Engineer: How does a nanobody grip a surface that mixes acidic side chains with aromatic rings and an arginine, spread over helices, strands and loops? That is the problem posed by this site on a DUF1292 domain-containing protein from Bacillales.

The target sequence: MNETYRETSGLTEAFGPDLILEDERGHEEHYRVVTEMEIDQQHYAVLRLHGDPDEEAFLFRVVPDGDGFIVEDVEDDDEWERAAEVYRQIVCRH

The starting nanobody: QVQLVESGGGLVQAGGSLRLSCAASGFIENVWRMEWYRQAPGKEREGVAWLRGDGHGTRYADSVKGRFTISRDNAKNTVYLQMNSLKPEDTAVYYCNVVSRLSINGFKDYWGQGTQVTVSA

Modelled complex:
Amino acid sequence: MNETYRETSGLTEAFGPDLILEDERGHEEHYRVVTEMEIDQQHYAVLRLHGDPDEEAFLFRVVPDGDGFIVEDVEDDDEWERAAEVYRQIVCRH
Amino acid sequence: QVQLVESGGGLVQAGGSLRLSCAASGFIENVWRMEWYRQAPGKEREGVAWLRGDGHGTRYADSVKGRFTISRDNAKNTVYLQMNSLKPEDTAVYYCNVVSRLSINGFKDYWGQGTQVTVSA
Repeated sequence: MNETYRETSGLTEAFGPDLILEDERGHEEHYRVVTEMEIDQQHYAVLRLHGDPDEEAFLFRVVPDGDGFIVEDVEDDDEWERAAEVYRQIVCRH
Repeated sequence: QVQLVESGGGLVQAGGSLRLSCAASGFIENVWRMEWYRQAPGKEREGVAWLRGDGHGTRYADSVKGRFTISRDNAKNTVYLQMNSLKPEDTAVYYCNVVSRLSINGFKDYWGQGTQVTVSA
């Protein structure tokens, strides 16, 4: 792979593999970090809901905020597709 | 739950052709990607071909480019891999994969069990 991406672990190292995030209504949801990656200096994470039997995964952009972080929706379809493609290269290779 | 089932594998002589099919047992919403992977004995699984969910983009591994074609039927229930000019190196178990984008952030993978392709000299 000669692409401008790498698998990372910054969130997991700083906060552990389990995260509590708020949804759009302010409700707390418990996630587990599945994969982290950096693409062109942007940090992304793929998460799964804790205890969710449906195996749905969620892709977010991760942005530093002080000594913590915020997750952002990846609303631009081209950005989402690029990040999802990188994620698939990481997980499908292993 | 929806399952994917591959078929069409088998034994074929080098230079021959096969057409693999991947059928979904039910409806999959908002398909983003359809892909074929293969795994030869003692090797890691590798991507072979992918097709954009809207049908307007394809990509192939260099080793199969010009010989293999990924496609989808009009009803969008079945994904195909047409394999022409087969070589012994193409011997592998072939897997199909469908990715559904469920929301802005959410997505889900579907995988088949695989079908064996064996290409004899």

Analyst: It has to offset the cost of stripping water from charged groups while covering the nonpolar ones. Every structure and binding effect here is a computed prediction, with no laboratory measurement behind it. Numbering is sequential along each chain, with no antibody scheme. The starting design is our first reference, the best so far, against which a candidate is judged.

Engineer: Take aspartate in place of Val99, phenylalanine in place of Leu102 and isoleucine in place of Phe107, all in the binder's CDR3 loop.

Analyst: The set is computed to be strongly unfavorable, with no reliable binding pose. Phe107 had nestled against target Val46, Ala57, Trp80 and Tyr87. A smaller, branched side chain may fill that space poorly, but the mutations cannot be separated.

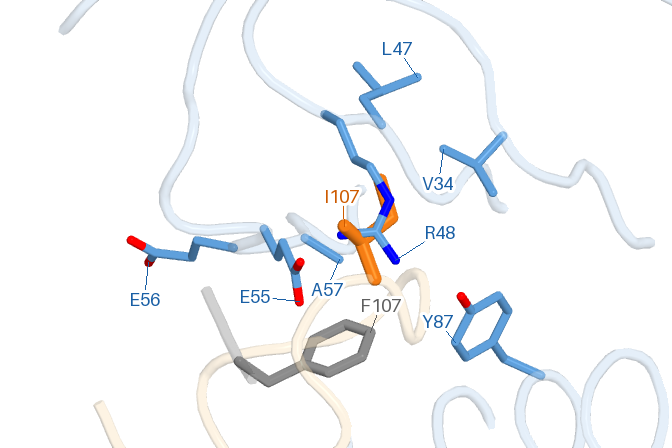
Isoleucine in place of Phe107, overlaid on the earlier pose near target Ala57 and Tyr87, with the old side chain gray, the new orange and target residues blue. Only one of the repeated predictions is pictured each time, with dashes for its possible hydrogen bonds; only those that persist from model to model count as bonds in the text.

Engineer: What about serine in place of Asn97, valine in place of Ile104 and histidine in place of Gly106?

Analyst: This CDR3 candidate is computed to be favorable and becomes the reference. Ser97 preserves the hydrogen bond to target Arg88, and Val104 touches target Glu75 as well as Asp73. Where glycine hardly made contact, His106 hydrogen-bonds to target Glu56 and leans against Phe58. Fuller coverage of that strand may help.

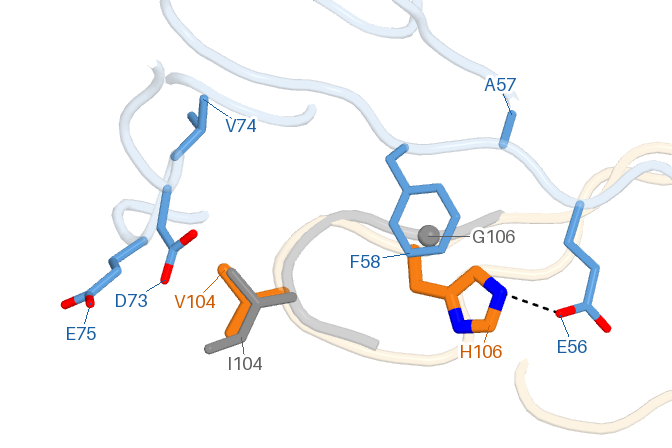
Valine in place of Ile104 and histidine in place of Gly106, near target Glu56, Phe58, Asp73 and Glu75.

Engineer: And glycine in place of Arg52 in CDR2, tyrosine in place of Ser97 and glycine in place of Asn105?

Analyst: That is computed to be unfavorable. Position 52 loses its salt bridge to target Glu81, and Tyr97 touches target Arg88 without hydrogen bonding. Gly105 retains the backbone bond to target Leu59 but gives up Phe60 and Asp73. Each mutation removes a polar link, so any could contribute.

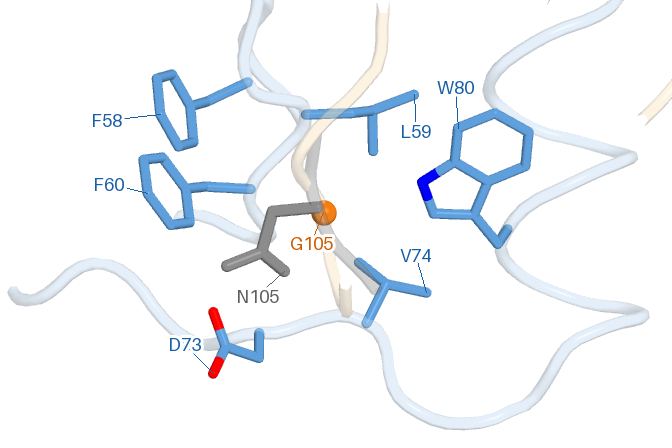
Glycine in place of Asn105, near target Leu59, Phe60 and Asp73.

Engineer: Suppose we put asparagine in place of Ser97, proline in place of Val99 and phenylalanine in place of Leu102.

Analyst: The computed effect is strongly unfavorable, and the complex has no dependable pose. Ser97 and Val99 had both met target Arg88. Since the starting design accommodated Asn97, I suspect the backbone restriction of Pro99 or the bulk of Phe102.

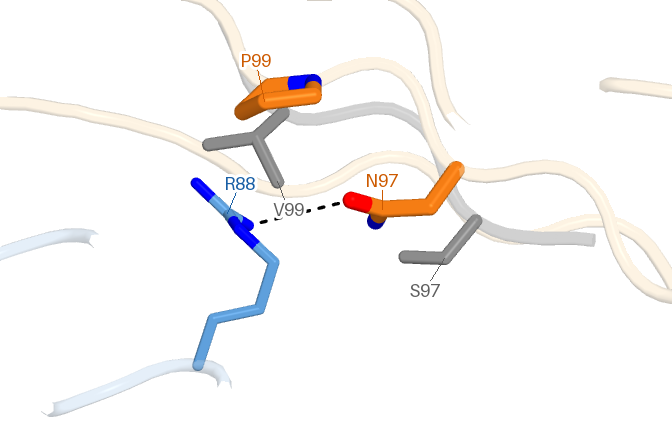
Proline in place of Val99 and asparagine in place of Ser97, beside target Arg88.

Engineer: In CDR2, how do isoleucine in place of Leu51 and tyrosine in place of Arg52 fare?

Analyst: They are computed to be favorable, giving a new reference. Position 51 makes no lasting target contact either way. Position 52 trades the salt bridge with target Glu81 for a hydrogen bond to Glu85. Tyrosine may suit this helix better, though Ile51 could act indirectly by adjusting the loop.

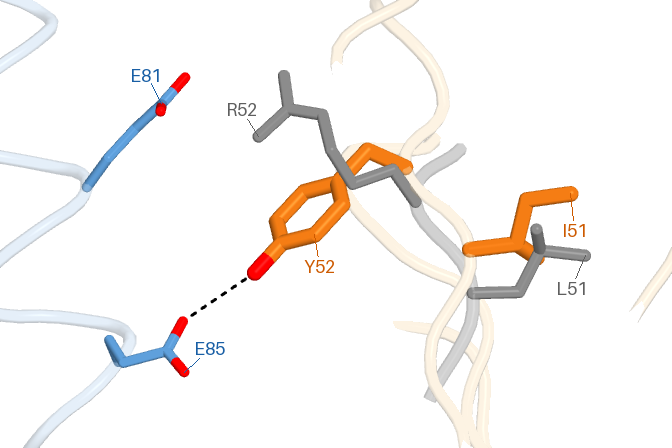
Tyrosine in place of Arg52 and isoleucine in place of Leu51, near target Glu81 and Glu85.

Engineer: Now isoleucine in place of Val99 and proline in place of His106?

Analyst: Strongly unfavorable, as computed. Ile99 still meets target Arg88, while Pro106 keeps target Phe58 but loses Glu56. The binder's Asn105 also loses its backbone bond to target Leu59, suggesting that this combination disturbs how the loop lies along the strand.

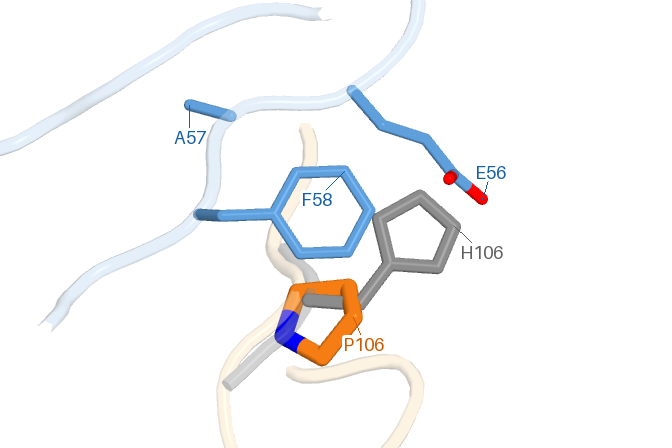
Proline in place of His106, near target Glu56, Ala57 and Phe58.

Engineer: Consider arginine in place of Tyr52, tyrosine in place of Arg101 and histidine in place of Leu102.

Analyst: This candidate is computed to be strongly unfavorable. Arg52 regains target Glu81, and position 102 still only grazes target Glu56. Arg101, however, had a salt bridge to target Asp77, a hydrogen bond to the Val74 backbone and contact with Trp80. Neutral tyrosine keeps none of these, plausibly the main cost.

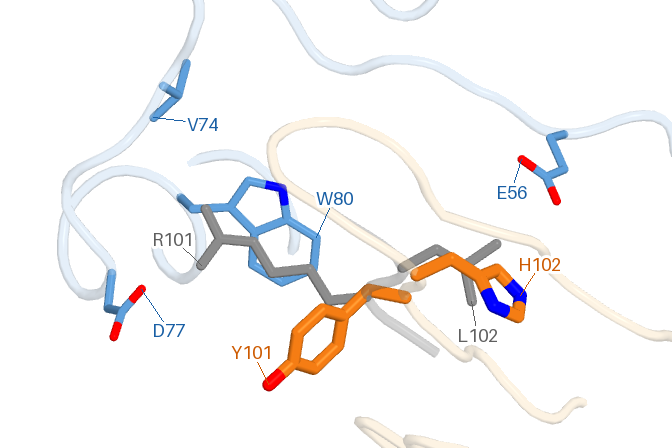
Tyrosine in place of Arg101 and histidine in place of Leu102, near target Glu56, Val74, Asp77 and Trp80.

Engineer: What of isoleucine in place of Val99 with arginine in place of Lys108?

Analyst: The pair is computed to be about neutral, so the reference stands. Ile99 stays against target Arg88, and position 108 shifts from target Glu56 to a hydrogen bond with the target's Asp54 backbone. Binder Asp109 gains a salt bridge to target Arg48 while Tyr52 loses its hydrogen bond, so the changes may cancel.

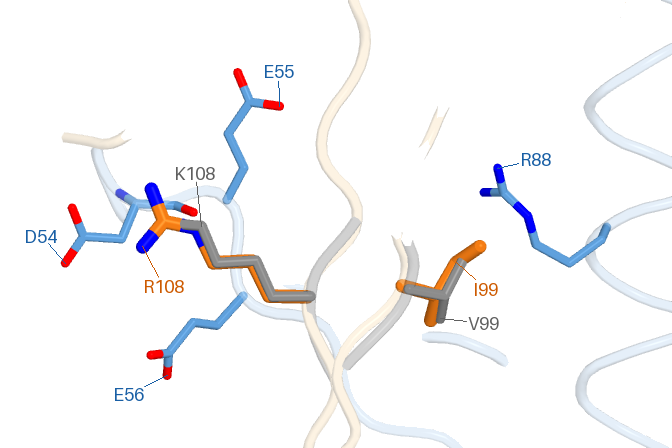
Arginine in place of Lys108 and isoleucine in place of Val99, near target Asp54, Glu56 and Arg88.

Engineer: And phenylalanine in place of Val99 with proline in place of His106?

Analyst: Together they are computed to be strongly unfavorable, yielding no trustworthy pose. Valine had rested against target Arg88, and histidine had bonded to target Glu56. Adding bulk while stiffening the loop may be too much, but there are no new contacts to confirm that.

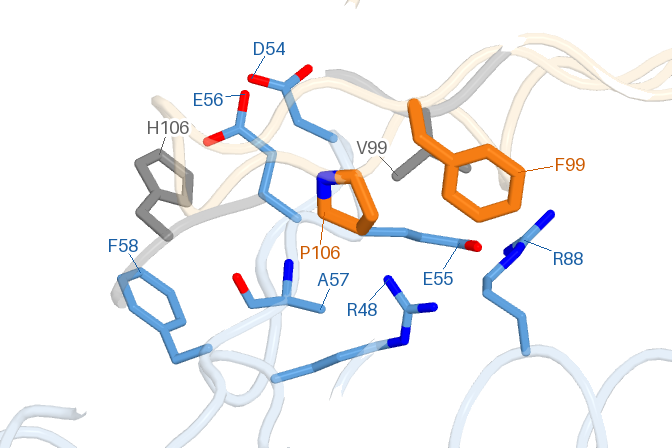
Proline in place of His106 and phenylalanine in place of Val99, overlaid on the earlier pose near target Glu56, Phe58 and Arg88.

Engineer: Take phenylalanine in place of the binder's Asp54 in CDR2 and isoleucine in place of Asp109 in CDR3.

Analyst: The computed result is unfavorable. Phe54 removes a negative charge near target Glu81 but finds no stable partner. Ile109 exchanges the salt bridge with target Arg88 for a backbone bond to Glu55, and binder Phe107 loses target Trp80. These mixed changes leave the cause uncertain.

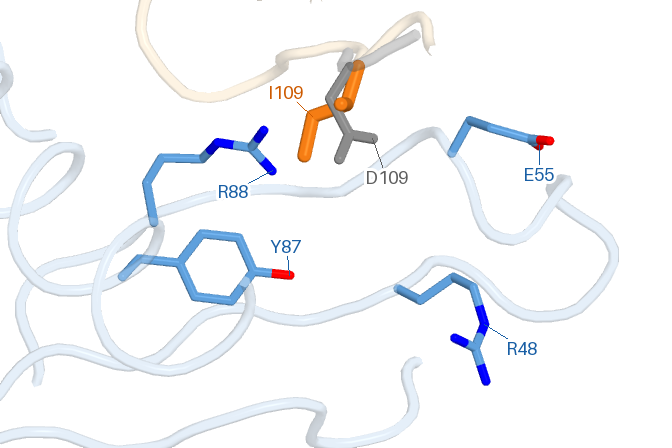
Isoleucine in place of Asp109, near target Glu55 and Arg88.

Engineer: How about phenylalanine in place of Val99, tyrosine in place of Leu102 and glycine in place of Val104?

Analyst: That set is computed to be unfavorable. Phe99 reaches target Trp80 and Tyr87 in addition to Arg88, but Tyr102 finds no lasting contact and Gly104 abandons target Asp73 and Glu75. Binder Tyr52 and Arg101 also lose hydrogen bonds. The extra aromatic contact apparently fails to compensate.

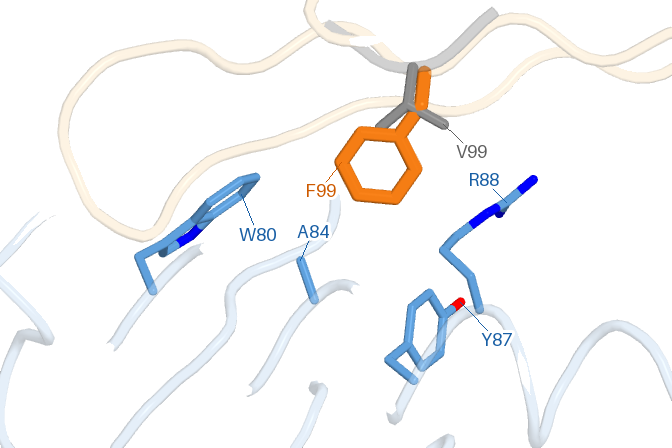
Phenylalanine in place of Val99, near target Trp80, Tyr87 and Arg88.

Engineer: Then proline in place of Leu102, proline in place of His106 and valine in place of Asp109?

Analyst: This combination is computed to be favorable and becomes the reference. Pro102 gives up only a glancing contact, and Pro106 lies against target Glu56 and Phe58 without histidine's hydrogen bond. Val109 swaps the salt bridge with target Arg88 for a backbone bond to Glu55, while binder Lys108 gains a salt bridge to target Glu56. The prolines may preshape the loop, but Pro106 appeared in strongly unfavorable candidates too, so its effect seems to depend on its neighbors.

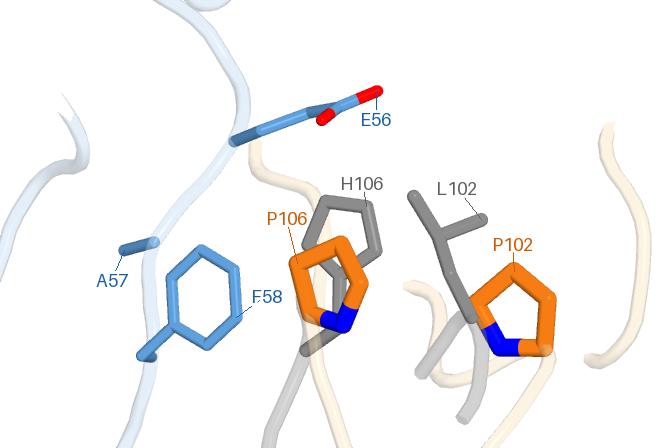
Proline in place of His106 and of Leu102, near target Glu56, Ala57 and Phe58.

Engineer: What follows from asparagine in place of Tyr52, methionine in place of Pro106 and isoleucine in place of Phe107?

Analyst: They are computed to be strongly unfavorable. Asn52 loses target Glu85, while Met106 keeps proline's partners. Ile107 holds the backbone bond to target Ala57 but no longer reaches Val46, Phe58 or Leu59, consistent with a hydrophobic pocket left underfilled.

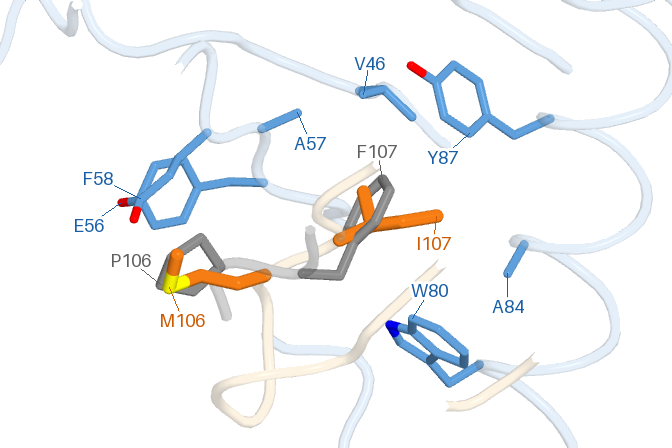
Isoleucine in place of Phe107 and methionine in place of Pro106, near target Val46, Phe58, Trp80 and Tyr87.

Engineer: And phenylalanine in place of Tyr52, serine in place of Val99 and arginine in place of Pro106?

Analyst: The computed outcome is strongly unfavorable. Phe52 lacks the hydroxyl that bonded to target Glu85, Ser99 only brushes target Arg88, and binder Phe107 loses target Val46. Arg106 forms a salt bridge to target Glu56, but that seems too little to offset the losses.

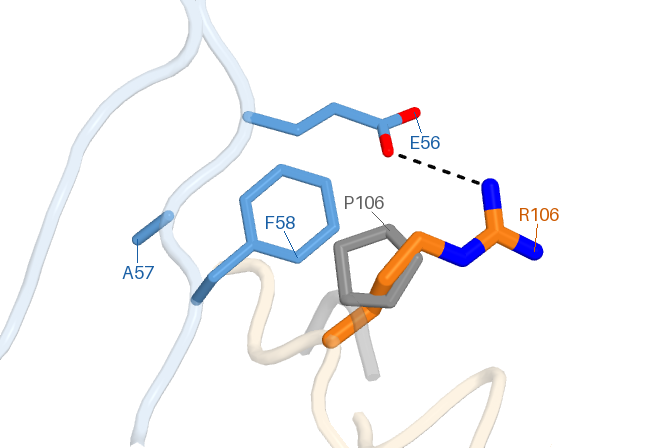
Arginine in place of Pro106, near target Glu56 and Phe58.

Engineer: Consider valine in place of Tyr52 and glutamate in place of Arg101.

Analyst: The pair is computed to be strongly unfavorable, with no credible pose. Valine cannot supply tyrosine's hydrogen bond to target Glu85, and glutamate would put a negative charge where arginine paired with target Asp77. Repulsion is a likely contributor.

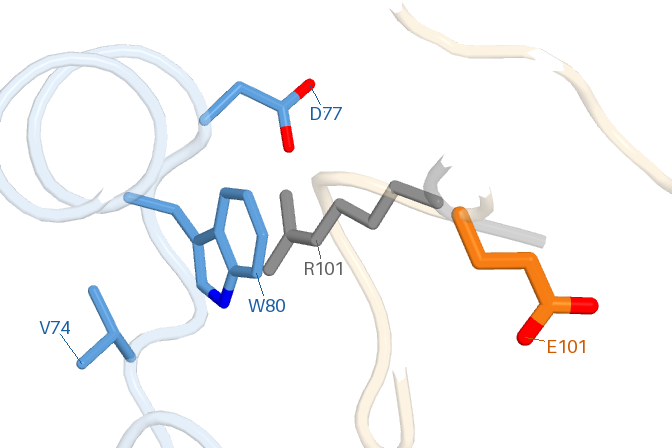
Glutamate in place of Arg101, near target Val74, Asp77 and Trp80.

Engineer: What about phenylalanine in place of Val99, glycine in place of Val104 and serine in place of Lys108?

Analyst: This is computed to be strongly unfavorable. Phe99 touches only target Arg88, as valine did, while Gly104 loses target Asp73 and Glu75. Ser108 meets target Glu55 but forfeits the salt bridge to Glu56. Binder Ser97 and Asn105 lose hydrogen bonds too, suggesting a loosened loop.

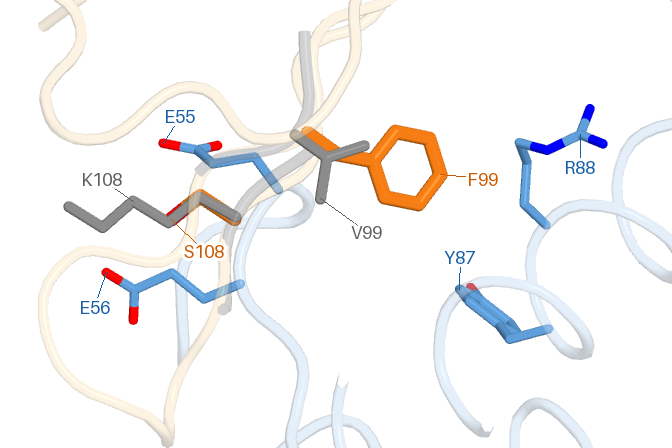
Serine in place of Lys108 and phenylalanine in place of Val99, near target Glu55, Glu56 and Arg88.

Engineer: Which design comes out best overall?

Analyst: The reference carrying Ile51, Tyr52, Ser97, Pro102, Val104, Pro106 and Val109. It is computed to be far more favorable than the start, with a confidently predicted interface.

Its sequence: QVQLVESGGGLVQAGGSLRLSCAASGFIENVWRMEWYRQAPGKEREGVAWIYGDGHGTRYADSVKGRFTISRDNAKNTVYLQMNSLKPEDTAVYYCSVVSRPSVNPFKVYWGQGTQVTVSA

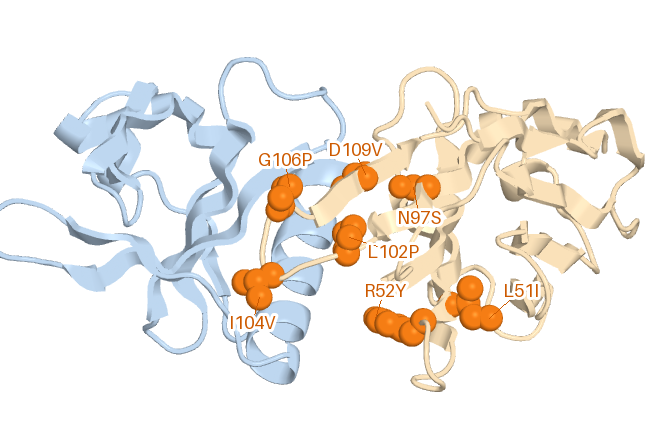
The whole final complex, with the target pale blue, the binder pale orange and side chains that differ from the start as orange spheres.

Engineer: So what does this target want from a binder?

Analyst: The predictions favor a CDR3 that follows the target strand, with aromatic Phe107 filling the pocket around target Val46, Leu59, Trp80 and Tyr87. Positive Arg101 and Lys108 pair with target Asp77 and Glu56, while polar Asn105 and compact Val104 meet target Asp73. Along the helix, binder Trp32 covers target Trp80 and Ala84, Tyr52 offers a hydroxyl to Glu85, and binder Glu35, Ser97 and Val99 surround target Arg88.

They disfavor candidates that shrink Phe107, remove the positive charge at 101, put glycine at 104 or 105, or place a ring at 99. Proline at 106 was favored only alongside Pro102 and Val109. Because the mutations came in groups, these preferences are inferences about combinations.